An arginine sits in a loop of this target, directly after a run of acidic residues, so opposite charges lie side by side. The target is the copper chaperone CopZ from a Clostridiaceae bacterium, and the binder is an antibody Fv.

Target sequence: MSGQNIAFNVEGMSCEHCVNAIKAALTKLNGVYDVIVDLNSKRVAVEYDEERVSADILRETIEDAGYKVR

Starting design: VH: QVQLVESGGGVVRPGRSLRLSCAASGFTFSDTAMNWVRQAPGKGLEWVAYIKKDGSIKYYRDSVKGRFTISRDDSKNTLYLQMNSLRTEDTAVYYCARFPLVVQTPRGLEIEGPVWGLGTTVTVSS VL: DIVMTQSPLSLSVTPGEPASISCRSSQSLLQLSGNNELDWYLQKPGHSPQLLIYLASKRASGVPDRFSGSGSGTEYTLKISRVEAEDVGVYYCMQTKIKRRTFGQGTKLEIK

A model of the two together, with the target as the first chain:
């Protein structure tokens, strides 16, 4: 699989609702293979096909869901 | 106009080598993953190889792995297929192809259409 | 690899009548997003393949609306509502879920 992996440092994640909201928003995107959200470390890891979706779109999706990406 | 033109086909004996070239024009070659697809006489389409846009990842069908090498030269807008240790079952028309690309944008999905060349014929015969 | 199986492998149709071609995959072609990663191509005699349908159901630019695609998961169908003489050729499904693309065996469509 020719996917990429990226991790974002995400502010404002405080509960499982935050985790679920971020996962739901990212998994709707064409070309996202997997999303792992770690509440303790405040990180969102995404496996994706960079040909189908850009890192900028991933970041914008997290931000549009209401969370700041550092 | 968007175009792919293959060259380098020919008739060779088993065990020999050939190098196929594919000249691209009318689109940004360096932004595009590329593929080789072949078709034996009277047979169906068969994917052969893939190369990522930056050249960092390559995939091959199992029957050619270790014998064929896909490569690209973005400064020349050219895709290559180096075919070593050719066998009679490699006899086919070889197409250079950009497959359709469905891109996620903020507004939804957009498609870049496919491009196929006309093919170049490789015949491996004793 | 994902194996693609087409049926029928050959089809003879009277002009103006419908045609239907099915394609089955050995694995689901469904993305997390709900998109089905399946394209349909037509290869007319003497020509390179041309795209008809992408994402299982979306018509490519310039493709007549008599062509339609449907299906999800592991089963997909291409339909031609009224076959015309220009539709002669070999139809292929191709999975696009993984970069190691695979085609069905092809369905040869002929006019009676």

HC and LC mark the binder's heavy and light chains, each numbered sequentially, and residues without a prefix belong to CopZ. All structures and effects on binding here are computed, not measured. Each trial mutates the baseline, the best design so far.

## Trial 1: HC P106D and LC S33M

What happens when HC P106D in CDR-H3 is paired with LC S33M in CDR-L1?

The pair is predicted to bind worse and is dropped. The proline rested against I57, which aspartate hardly reaches. The serine touched K28 and shared a backbone hydrogen bond with T27, whereas methionine only leans on T27, though LC L32 gains contact with V32. Either charge beside a hydrophobic residue or bulk in CDR-L1 could be responsible.

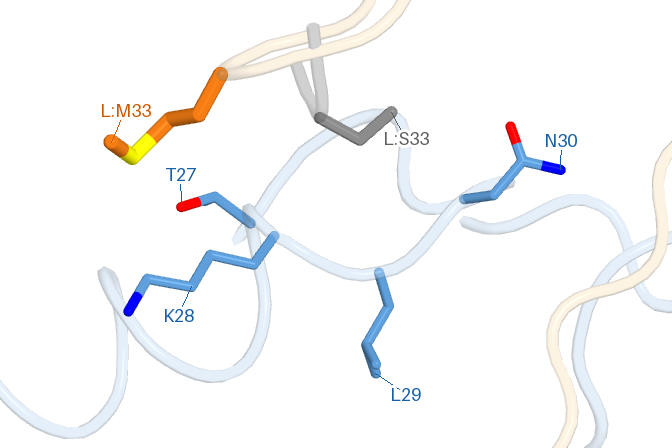
LC S33M near target T27 to N30, with the old side chain gray, the new one orange and target residues blue. Here and below, any dashes link polar atoms that lie close in one sampled model; the text goes by what most predictions agree on, which may be fewer bonds.

## Trial 2: HC V102Y and LC K99Q

How does the design fare with HC V102Y in CDR-H3 and LC K99Q in CDR-L3?

It is far less likely to bind, by the model, so the baseline stands. The valine's backbone hydrogen-bonded to N30, and the lysine formed salt bridges with D49 and E51, despite lying near R52. The variant cannot be placed reliably, so its contacts are unknown. Losing the salt bridges is a plausible cause, but the tyrosine may also contribute.

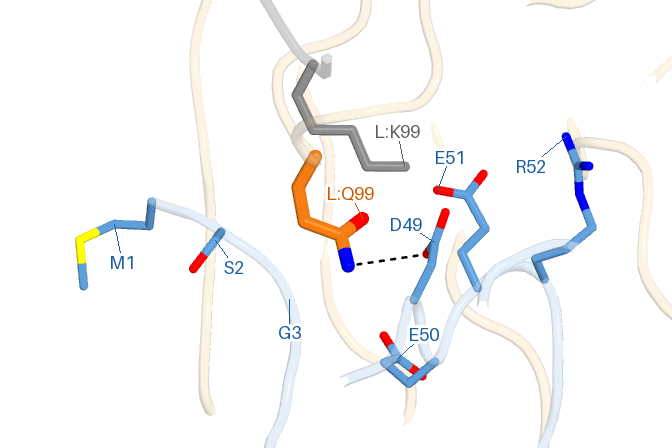
LC K99Q with target S2 and D49 to R52.

## Trial 3: LC K97R

Does LC K97R, which keeps a positive charge in CDR-L3, make a difference?

The modelled interaction gets stronger, and this becomes the baseline. Lysine only grazed R52, while arginine lies against Y33, and LC Q31 gains contact with N30. Arginine's flat guanidinium group probably suits the aromatic ring.

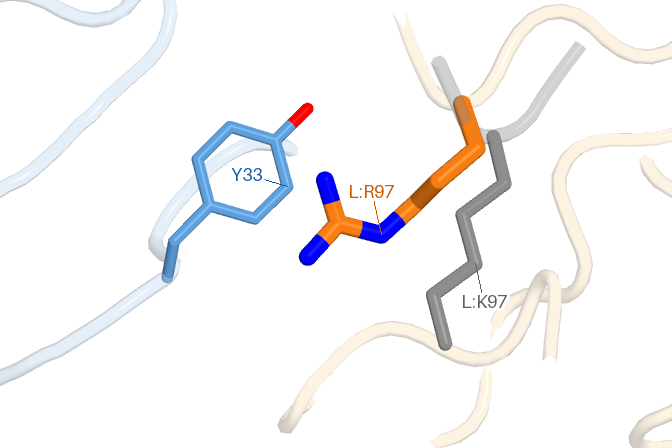
LC K97R beside target Y33.

## Trial 4: HC Q104L

What follows from HC Q104L in CDR-H3?

Predicted binding is far worse, and glutamine stays. Both residues touch L29 and V53 and bond to R52 backbone to backbone. Leucine, however, loses the contact with N30 and the hydrogen bond to its backbone. It reaches I57 instead, while HC P106 loses that contact. The position seems to need a polar tip as well as packing.

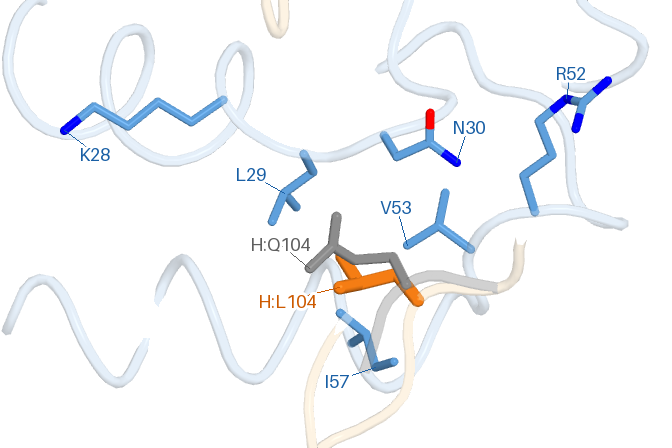
HC Q104L among target L29, N30, R52, V53 and I57.

## Trial 5: HC I111V

What does shortening a CDR-H3 side chain with HC I111V do?

The modelled interaction is essentially unchanged, and the baseline is kept. Neither residue makes lasting contact with CopZ, which probably explains why a methyl group matters so little.

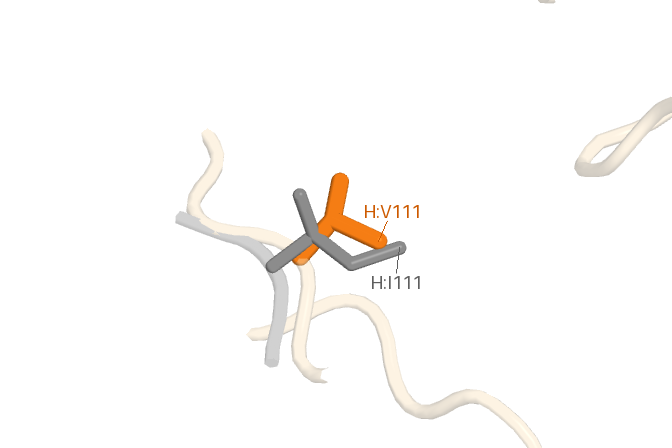
HC I111V, with no target residue near enough to show.

## Trial 6: HC R107Y and LC I98Q

How do HC R107Y in CDR-H3 and LC I98Q in CDR-L3 act together?

The variant is about as likely to bind, by the model, and neither mutation is retained. HC 107 has no stable target contact before or after, and LC 98 goes from none to a faint brush with S2. Both appear peripheral.

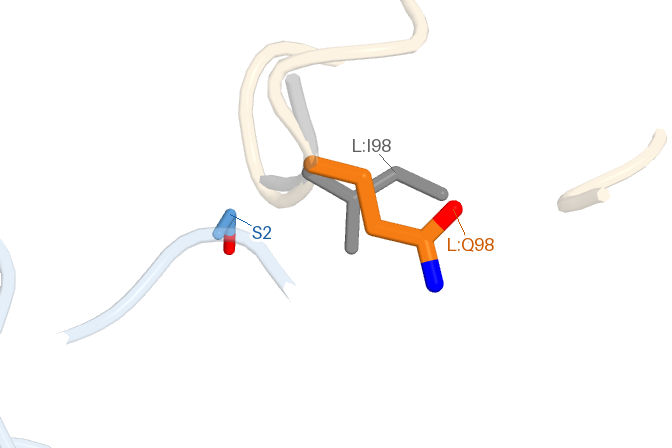
LC I98Q near target S2.

## Trial 7: LC S33L

What is the effect of LC S33L alone in CDR-L1?

The modelled interaction gets much weaker, so serine remains. Leucine gives up the backbone bond to T27 and the contact with K28, and scarcely meets T27 at all. Hydrogen bonds from LC Q31 to the G31 backbone and from LC N35 to N30 also vanish. A bulky hydrophobic residue seems to unseat this loop, consistent with the methionine in trial 1.

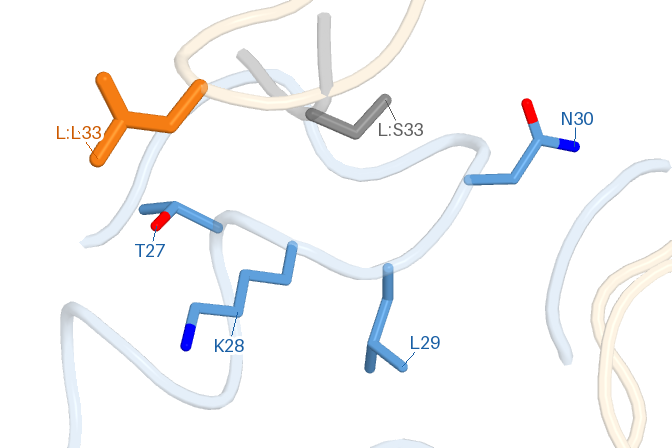
LC S33L facing target T27 to N30.

## Trial 8: HC V102Y and LC L32W

What comes of adding aromatic rings through HC V102Y in CDR-H3 and LC L32W in CDR-L1?

This design is predicted to bind far worse and is set aside. Tyrosine loses the valine's backbone bond to N30 and only skims N30, E51 and R52. Tryptophan keeps the leucine's contact with T27 but trades Y33 for D34. LC Q31 also parts from N30, and LC S33 from K28. HC V102Y has now accompanied both this setback and trial 2, which makes it suspect, but neither isolates it.

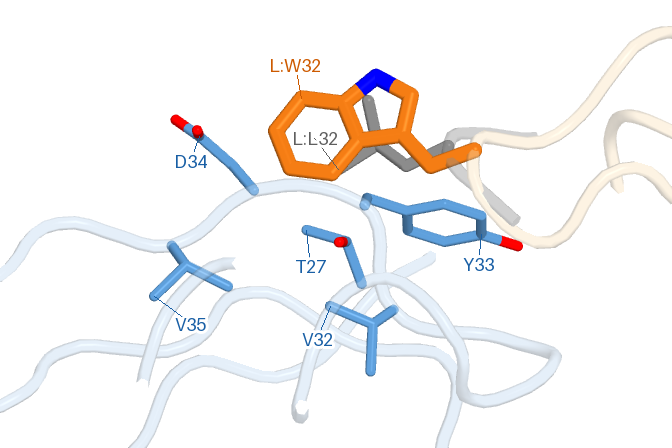
LC L32W with target T27, Y33 and D34.

## Trial 9: LC S33D and LC E37D

How does CDR-L1 respond to LC S33D with LC E37D?

The design is more likely to bind, by the model, and both mutations enter the baseline. LC D33 keeps the serine's contacts, adds L29 and N30, and hydrogen-bonds to N30. LC D37 preserves the salt bridge to R52, without the glutamate's packing there or its hydrogen bond to Y33. Meanwhile N30 loses its bonds to HC V102 and LC N35 and its packing with LC Q31. These mixed changes do not reveal which mutation helps.

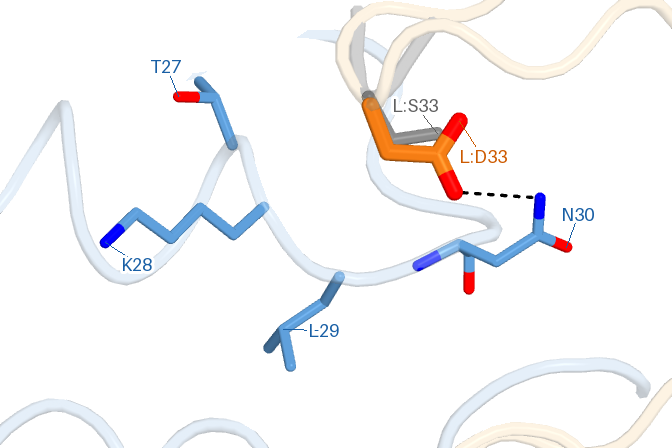
LC S33D alongside target T27 to N30.

## Trial 10: LC R97Y

What if LC R97Y puts a ring in CDR-L3?

Binding becomes much less likely, by the model, and arginine is retained. Tyrosine loses the contact with Y33 and merely grazes M1, while LC D33 loses its backbone bond to T27. Since lysine also did less well here, arginine's combination of reach, flatness and charge may be what counts.

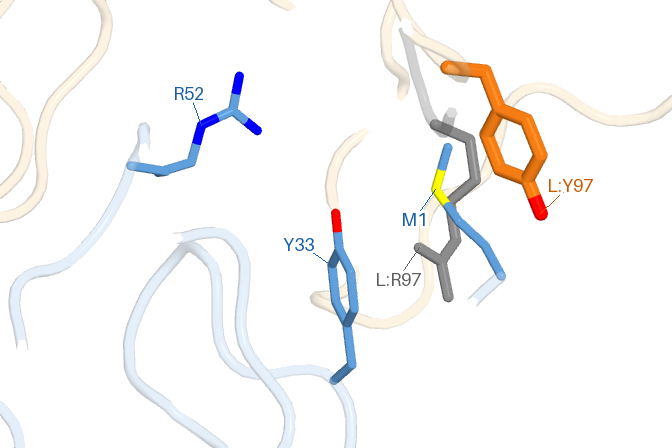
LC R97Y with target M1, Y33 and R52.

## Trial 11: HC Y59N

Does HC Y59N in CDR-H2 alter the prediction?

Predicted binding holds about level, and the baseline stays. Tyrosine touched S2, whereas asparagine has no persistent partner. That contact near the target's N-terminus appears to contribute little.

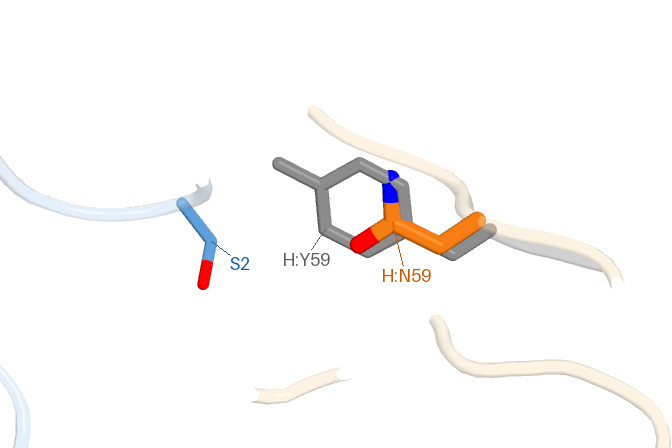
HC Y59N beside target S2.

## Trial 12: LC D33N

What happens when LC D33N removes a charge from CDR-L1?

The modelled interaction is much the same, so aspartate stays. Asparagine keeps the T27 backbone bond and K28 contact, but exchanges the other contacts with L29 and N30 for a hydrogen bond to the L29 backbone. HC V102 regains its bond to N30, LC L32 meets D34, and LC D37 bonds to Y33. Negative charge seems unnecessary here.

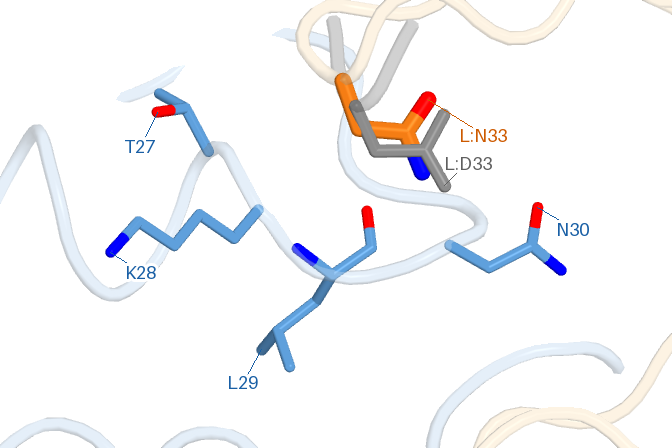
LC D33N near target T27 to N30.

## Trial 13: HC P106L

How does HC P106L in CDR-H3 compare with the baseline?

It is predicted to bind better and is carried forward. Leucine keeps the proline's contact with I57 and extends along the helix to E60, although HC L101 loses touch with E51. A longer nonpolar side chain probably covers this surface better, whereas the aspartate in trial 1 hardly engaged it.

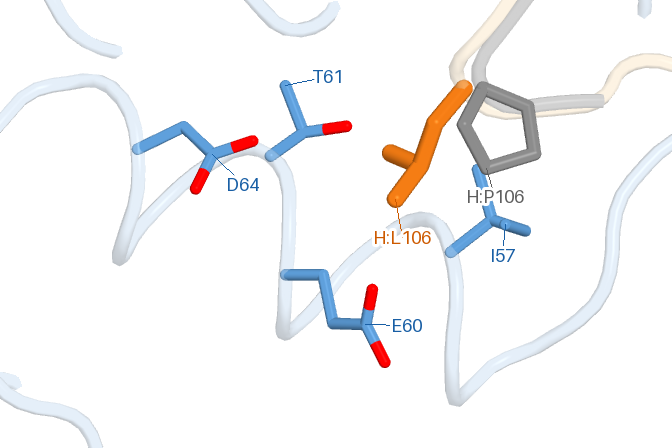
HC P106L against target I57, E60, T61 and D64.

## Trial 14: LC D37Y

What does LC D37Y do in CDR-L1?

It weakens the modelled interaction and is not kept. Tyrosine lies against R52 and hydrogen-bonds to it, but the salt bridge is gone. LC Q31 loses its bonds to N30, G31 and R52 while gaining contact with Y33. New bonds from HC Q104 to N30 and LC D33 to the G31 backbone apparently do not compensate. R52 seems better served by a compact acid.

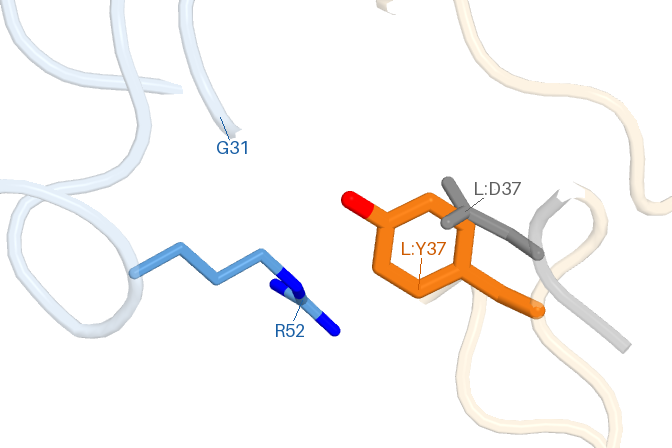
LC D37Y with target G31 and R52.

## Trial 15: LC D33S

What results when LC D33S restores the starting residue in CDR-L1?

The design is predicted to bind about equally well, and the baseline is unchanged. Serine holds T27 and K28 but releases L29 and N30. HC V102 bonds to N30 again, LC L32 reaches D34, and LC Q31 trades its R52 bond for contact with Y33. This suggests that LC E37D supplied the gain in trial 9, although the baseline has since acquired HC P106L.

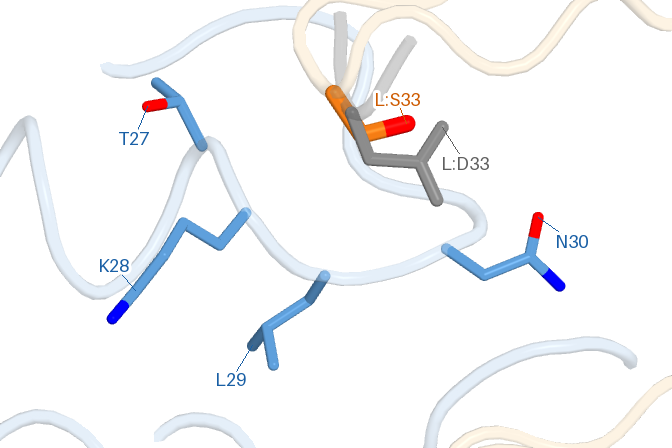
LC D33S next to target T27 to N30.

## The final design

The best design comes from trial 13 and carries HC P106L, LC S33D, LC E37D and LC K97R. It is predicted to bind far better than the start, with a confidently modelled interface.

Final design: VH: QVQLVESGGGVVRPGRSLRLSCAASGFTFSDTAMNWVRQAPGKGLEWVAYIKKDGSIKYYRDSVKGRFTISRDDSKNTLYLQMNSLRTEDTAVYYCARFPLVVQTLRGLEIEGPVWGLGTTVTVSS VL: DIVMTQSPLSLSVTPGEPASISCRSSQSLLQLDGNNDLDWYLQKPGHSPQLLIYLASKRASGVPDRFSGSGSGTEYTLKISRVEAEDVGVYYCMQTRIKRRTFGQGTKLEIK

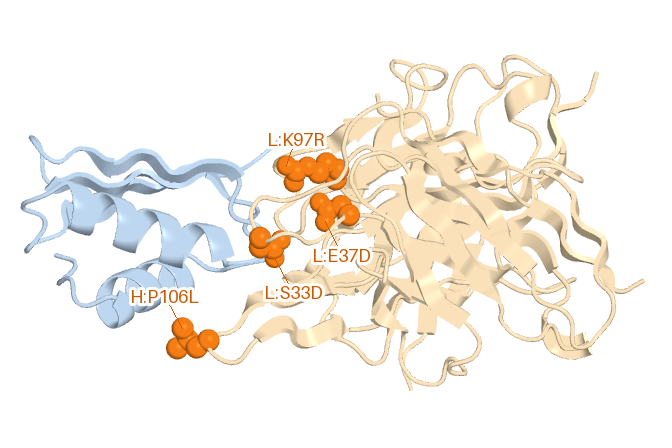
The final complex, with CopZ pale blue, the binder pale orange and side chains that differ from the start as orange spheres.

## What CopZ wants from a binder

The predictions favor matching the charged loop, with an acid at LC 37, probably best aspartate, facing R52. In the final model, LC K99 pairs with D49 and E51, HC K52 pairs with E50, and HC Y50 hydrogen-bonds to E51, though none of these was tested alone.

Around T27 to N30, they favor glutamine at HC 104 and a small polar residue at LC 33, where serine, aspartate and asparagine perform similarly. Arginine at LC 97 suits Y33, and leucine at HC 106 suits the helix at I57 and E60. HC 59, HC 107, HC 111 and LC 98 tolerate the mutations tried.

The predictions argue against leucine at HC 104, bulky hydrophobic residues at LC 33, and tyrosine at LC 37 or LC 97. HC V102Y, HC P106D, LC L32W and LC K99Q also warrant caution, although the evidence against them comes only from paired mutations.